Student: The site on pyruvate kinase from Sphingomonas segetis mixes greasy side chains on a helix and a strand with exposed backbone groups and charges around the rim. How can a 65-residue minibinder satisfy all of these at once?

The target sequence is: MHGDRSHFTVTRPDPTTADALAESAKNIAATVTAAAIICFTSSGSTARRVARERPSVPLLVLTPKIETARRLGLLWGTHAVHTRDVESFEDMVAKAKRMALRHNIAKAGDRVIIIAGVPFRTPGSTNVLHVVRVTGDELKGYSH

The starting binder is: MSEEEKVLKLFLKLVDKVLKNAVKKGKITKKEAKKYRKKAEKSLKKGDKEGGIDSMKFHPNGPFF

Structure prediction before any mutation:
């Protein structure tokens, strides 16, 4: 009965796009025999969407929120890590590779699938999907 | 079918789903979607030539995201 003009709400994320990316991440990961799918998420929604697809590879979740890391640690096949937020696409890719190596999710020569939402800190968005290869040099000069 | 061809098809399938949804929601016109589809395919094929699968990505570069 009430129209949507009775209350102003925060713009909802686009679940159709988010679901399409999660499905594609699973299928591409299987095709390239990826070592993992790596998910950047603040709210955990991207990680839950990927987990629902039941991918054949591990899910590594990187989140700036400790409570999100704790909640996601309860999901099967999921390794959740609390980490500093990222500020750029390049920073995200570099961190994904480093964390995959540091946590023994991937080794030199492996491919990983990165899934995330930009702009960063936008809850619920999922609009980036990237195949990358880990070279093994990503940990040089870093102590995390 | 090669691994590269399989991955390219999966990325293009994703592009098609996203563009169809963007048109349905009025974010872009069908004409704009057709233009973006050609651009996305060209970009994906260029990555395949230069770095293969490891250069393929889906990333928002315009208003349809």
């Amino acid at each position: 009965m009430h129209g949507d003009r009775s209350h102003f709400t925060v713009t909802r994320p686009d679940p159709t796009t988010a679901d399409a990316l999660a499905e594609s991440a699973k299928n591409i990961a299987a095709t390239v025999t990826a070592a993992a799918i790596i998910c950047f998420t603040s709210s955990g929604s991207t990680a839950r969407r990927v987990a629902r697809e039941r991918p054949s590879v591990p899910l590594l979740v990187l989140t700036p929120k400790i409570e999100t890391a704790r909640r996601l640690g309860l999901l099967w096949g999921t390794h959740a890590v609390h980490t500093r937020d990222v500020e750029s696409f390049e920073d995200m890719v570099a961190k994904a590779k480093r964390m995959a190596l540091r946590h023994n999710i991937a080794k030199a020569g492996d491919r990983v699938i990165i899934i995330a939402g930009v702009p960063f800190r936008t809850p619920g968005s999922t609009n980036v999907l990237h195949v990358v290869r880990v070279t093994g040099d990503e940990l040089k000069g870093y102590s995390h | 079918m090669s691994e590269e061809e399989k991955v390219l098809k999966l990325f293009l399938k994703l592009v098609d789903k996203v563009l169809k949804n963007a048109v349905k929601k009025g974010k872009i016109t069908k004409k704009e979607a057709k233009k973006y589809r050609k651009k996305a395919e060209k970009s994906l094929k260029k990555g395949d030539k230069e770095g293969g699968i490891d250069s393929m990505k889906f990333h928002p570069n315009g208003p349809f995201f």

Tutor: Every structure and outcome here is computed, so statements about binding describe the quality of a predicted interface, with no experiment behind them. At the start, the binder's first helix lies along the target helix that runs from T16 to V32, and its tail loop follows the target strand from N127 to R133. This design is the current lead until another beats it.

Student: Step 1 changes the binder by E to G at position 3, L to M at position 14 and F to V at position 58. E3 touches target V32 and pairs with R111, L14 meets target A20, L21 and S24, and F58 rests on target L21 and N127. What happens?

Tutor: The variant is predicted to bind far worse and is set aside. M14 adds target L129, but G3 has no lasting contact, and V58 keeps only its backbone hydrogen bond to L129. Binder P60 also leaves target V118 and N127. Shrinking two side chains may be the cause, though no single mutation can be blamed.

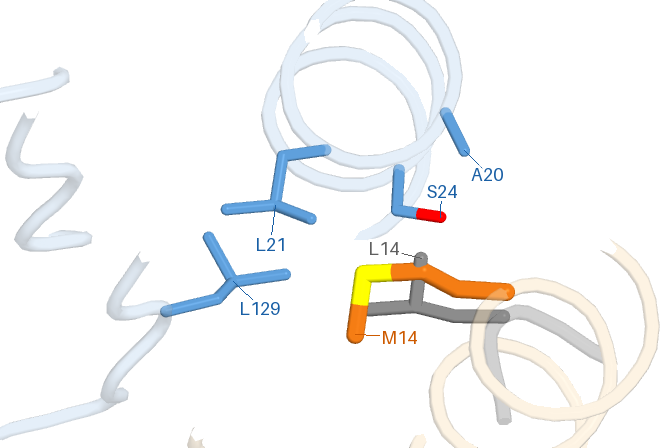
L to M at binder position 14, with the old side chain gray, the new one orange, and target A20, L21, S24 and L129 blue. Throughout, dashed lines are the polar contacts of just the one model drawn; the discussion ignores those that don't recur across predictions.

Student: Step 2 is K to V at position 57, where the loop's lysine lies against target F89 and H130.

Tutor: Predicted binding is about the same, so the lead stays. Valine touches both residues too, suggesting that they need some hydrocarbon more than a positive charge.

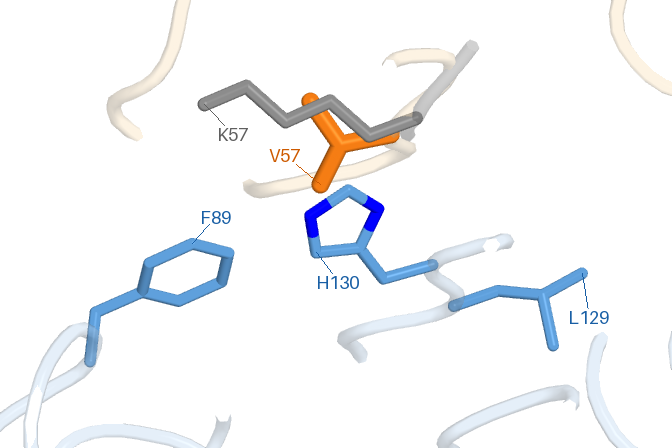
K to V at binder position 57, with target F89, L129 and H130.

Student: Step 3 is F to V at position 11. That ring reaches from the first helix to target I28, L129 and V131.

Tutor: This is predicted to impair binding, and F11 stays. Valine only grazes I28, and binder N21, K25 and F58 each lose a contact. It is probably too short to span the gap between the target's helix and strand.

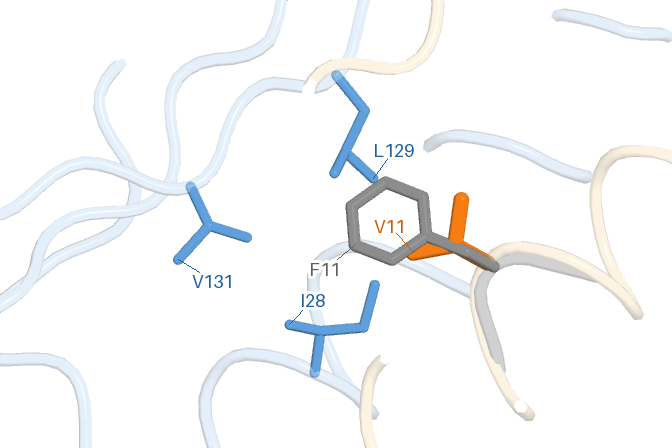
F to V at binder position 11, with target I28, L129 and V131.

Student: Step 4 returns to the lysine on target F89 and H130, with K to Y at position 57.

Tutor: By the model, the design is about as likely to bind, and the lead is unchanged. Tyrosine keeps H130 and loses F89, so this position seems tolerant of quite different side chains.

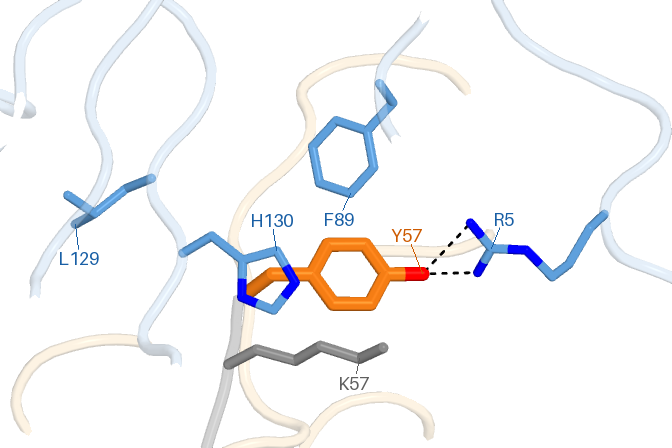
K to Y at binder position 57, with target R5, F89, L129 and H130.

Student: Step 5 combines E to L at position 3, K to V at position 57 and H to Y at position 59. On the target, E3 contacts V32 and R111, K57 contacts F89 and H130, and H59 contacts F89 and V128.

Tutor: The combination is predicted to bind better and becomes the current lead. L3 gives up the glutamate's contacts for target T31, which binder L10 now touches as well. V57 keeps its partners, while Y59 adds target V118. Since V57 alone changes little, the gain plausibly comes from nonpolar packing at position 3, 59 or both.

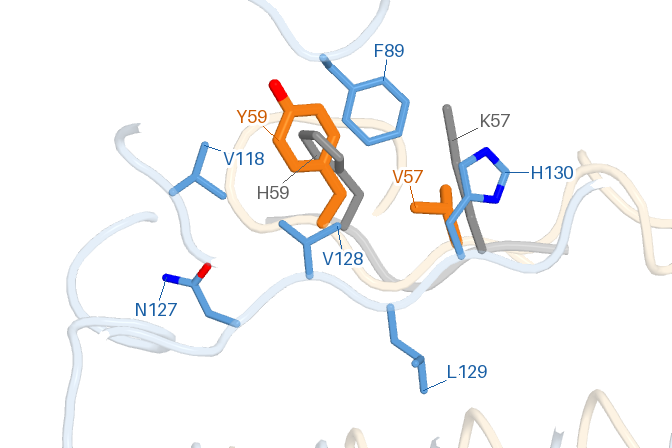
H to Y at binder position 59 and K to V at position 57, with target F89, V118, V128 and H130 among their neighbours.

Student: Step 6 makes K to R at position 17, K to Q at position 27 and D to Y at position 54. Each old residue forms a salt bridge: K17 with target E23, K27 with target D14, and D54 with target R111 and R133. The lysines also touch target A20 and T9, respectively.

Tutor: Predicted binding hardly changes, and none is carried forward. R17 keeps the lysine's contacts, Q27 lets go of the target, and Y54 loses both salt bridges. The binder shifts, so that Y54 lies against target V131 and bonds to its backbone, while binder S55 hydrogen-bonds to target H130. These gains may offset the lost charge pairs.

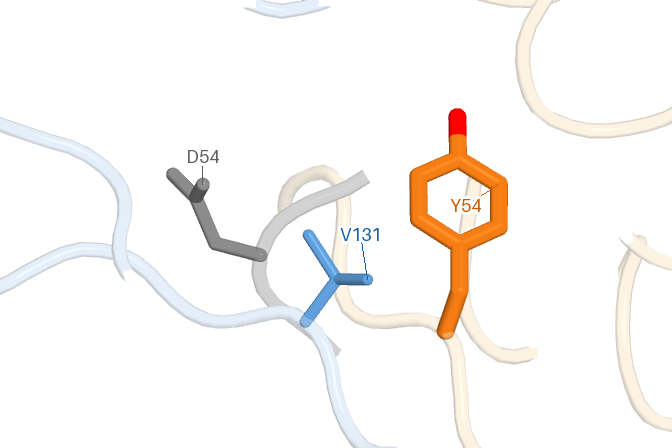
D to Y at binder position 54 beside target V131, with the old binder laid onto the new pose.

Student: Step 7 is E to Q at position 32, in the second helix, where the glutamate has no persistent target contact.

Tutor: The model finds binding about equally likely, so E32 remains. Glutamine does not engage the target either, and the charge here seems to matter little.

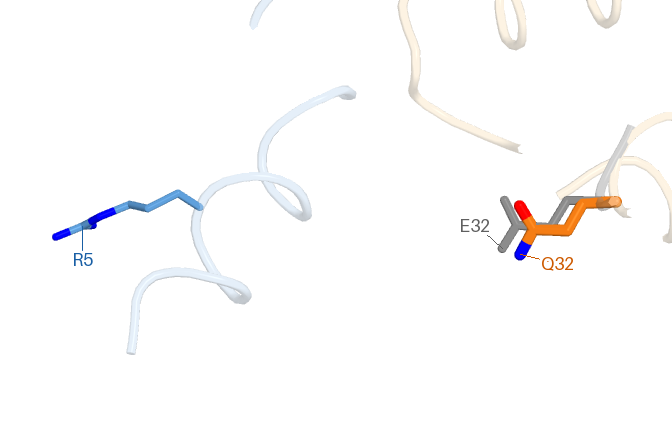
E to Q at binder position 32, with target R5.

Student: Step 8 is K to R at position 39, another second-helix residue without a regular partner on the target.

Tutor: That leaves predicted binding much as it is, and the lead holds. Arginine keeps the positive charge and stays clear of the target, which probably explains the result.

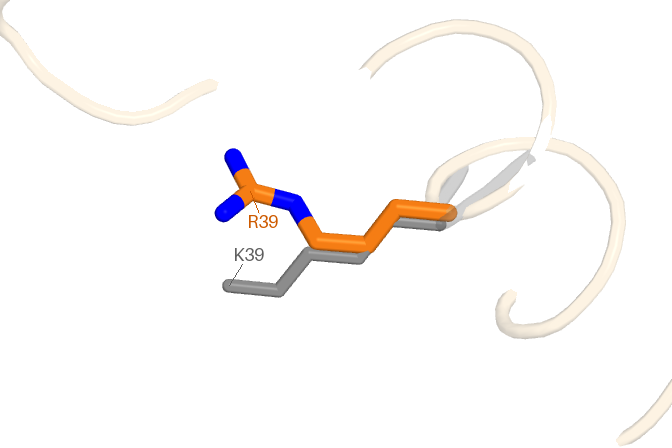
K to R at binder position 39, with no target residue near enough to draw.

Student: Step 9 is G to Q at position 47, also in the second helix and also without lasting target contact.

Tutor: This design is more likely to bind, by the model, and takes over as the current lead. The contacts do not explain it: Q47 gains none, and binder F11 loses target L129. Glutamine favors a helix more than glycine does, so a steadier fold is one possibility.

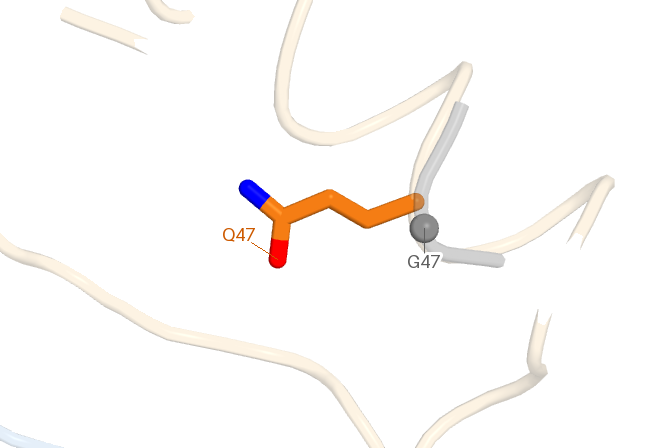
G to Q at binder position 47, with no target residue near enough to draw.

Student: Step 10 is N to S at position 21. This first-helix asparagine hydrogen-bonds to target D14 and touches T16.

Tutor: There is no real change in predicted binding, and N21 is retained. Serine keeps T16 but loses the hydrogen bond. That bond may be dispensable because binder K25 also pairs with D14.

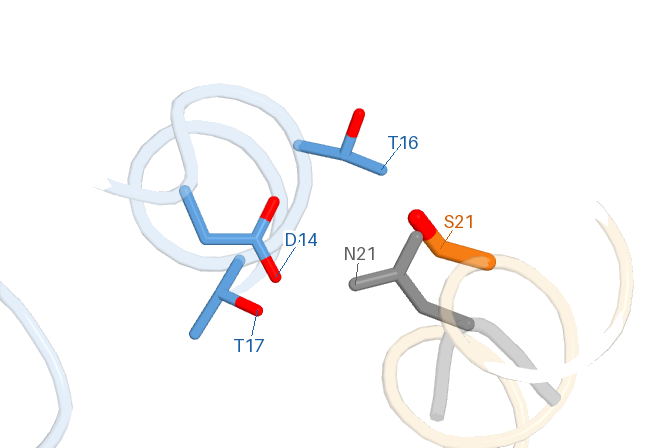
N to S at binder position 21, with target D14, T16 and T17.

Student: Step 11 is D to Q at position 54, the loop aspartate that pairs with target R111 and R133.

Tutor: The variant is predicted to bind worse, so D54 stays. Both salt bridges vanish. Q54 makes backbone hydrogen bonds with target H130 and V131, but binder M56 and F58 lose theirs to V131 and L129. The aspartate's charge probably helps align the loop with the strand. Step 6 tolerates its loss, perhaps because tyrosine's packing or the accompanying changes compensate.

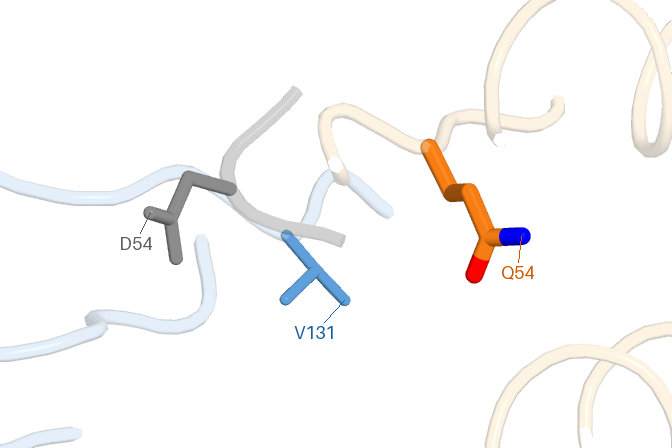
D to Q at binder position 54 beside target V131, with the old binder laid onto the new pose.

Student: Step 12 is F to M at position 11. In the current lead, the ring touches target I28 and V131.

Tutor: By the model, this makes the design less likely to bind, and it is dropped. Methionine reaches target I28 and L129 but misses V131, as valine does. Being greasy seems insufficient here, and a broad, rigid ring probably fills the space better.

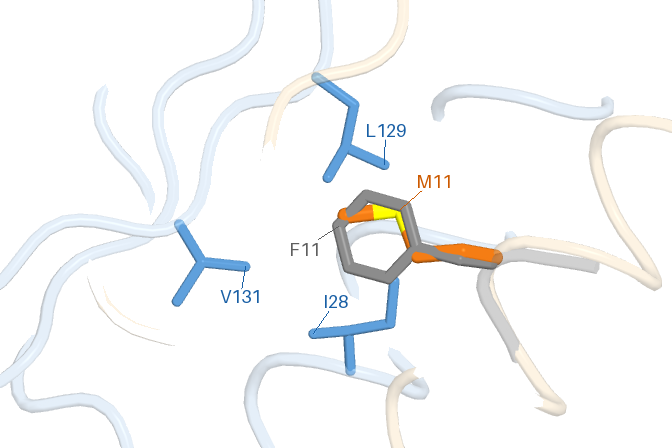
F to M at binder position 11, with target I28, L129 and V131.

Student: Step 13 is M to N at position 56, a loop residue whose backbone hydrogen-bonds to target H130 and V131.

Tutor: The mutation is predicted to impair binding, so M56 is kept. Both bonds survive, which leaves the contacts unable to explain the result. Methionine might support the loop's shape in a way that short, polar asparagine cannot.

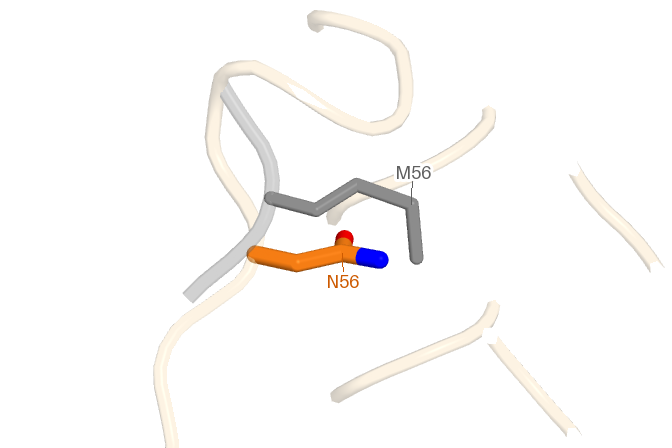
M to N at binder position 56, with no target residue near enough to draw.

Student: Step 14 is D to L at position 48. The aspartate sits in the second helix and holds no stable contact with the target.

Tutor: The leucine version is predicted to bind better and is now the current lead. L48 has no regular target partner either, so any explanation is indirect. Leucine may stabilize the helix, or removing the charge may help the nearby loop settle.

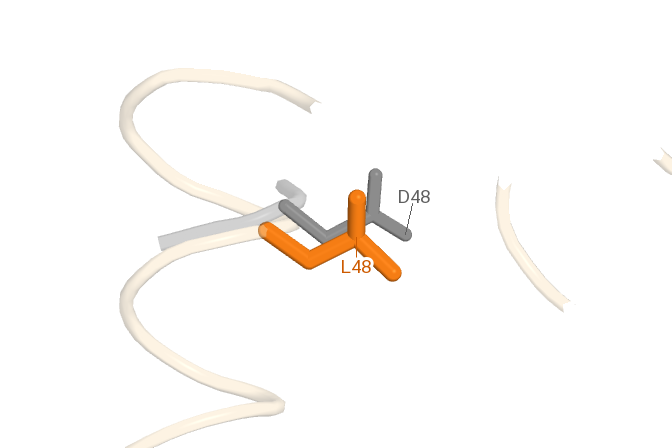
D to L at binder position 48, with no target residue near enough to draw.

Student: Step 15 is L to Q at position 10, where the first-helix leucine lies against target N27, I28 and T31.

Tutor: The two are predicted to bind about equally, and L10 stays. Glutamine still touches I28 and T31, and hydrogen-bonds to T31 and the backbone of N27. Those bonds may make up for a less hydrophobic surface.

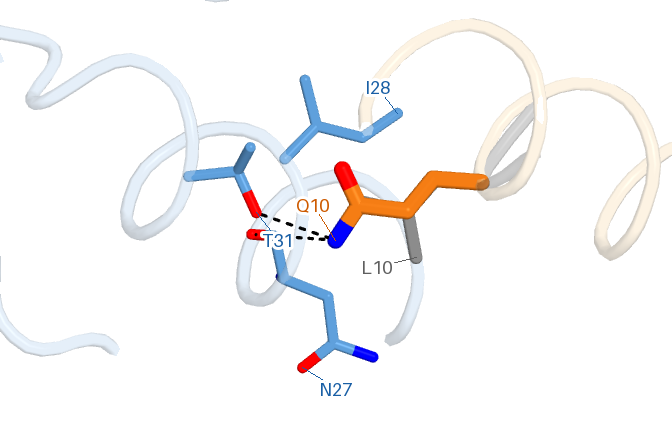
L to Q at binder position 10, with target N27, I28 and T31.

Student: Step 16 is S to N at position 55, a loop serine that just brushes target H130 and V131.

Tutor: Predicted binding holds level, and the lead keeps its serine. Asparagine makes the same glancing contacts, so neither side chain seems to contribute much.

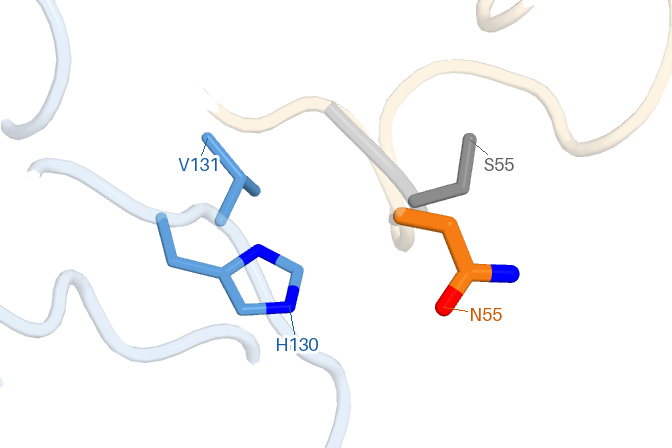
S to N at binder position 55, with target H130 and V131.

Student: Which design comes out best overall?

Tutor: The lead from step 14, which is predicted to bind far better than the start. It carries E to L at position 3, G to Q at position 47, D to L at position 48, K to V at position 57 and H to Y at position 59.

Its sequence is: MSLEEKVLKLFLKLVDKVLKNAVKKGKITKKEAKKYRKKAEKSLKKQLKEGGIDSMVFYPNGPFF

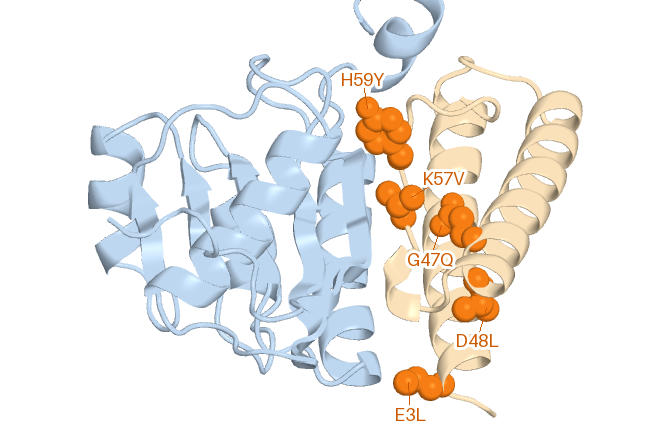
The whole final complex, with the target pale blue, the binder pale orange and the side chains that differ from the start as orange spheres.

Student: So what does this target want from a binder?

Tutor: The predictions favor a nonpolar helix face, with binder L3, L10 and L14 along the target helix and an aromatic F11 reaching target I28 and V131. At the rim, binder K17 and K25 supply positive charges for target E23 and D14.

They also favor a loop that pairs with the target strand through the backbones of M56 and F58, with an acidic D54 facing target R111 and R133. Binder F58 covers target L21 and N127, while Y59 and P60 gather around target V118. Away from the interface, the helix-friendly Q47 and L48 are preferred, for uncertain reasons.

Binder positions 10, 21, 55 and 57 tolerate the substitutions tried. The predictions argue against replacing the ring at 11 with valine or methionine, putting glutamine at 54 or asparagine at 56, and combining glycine at 3, methionine at 14 and valine at 58.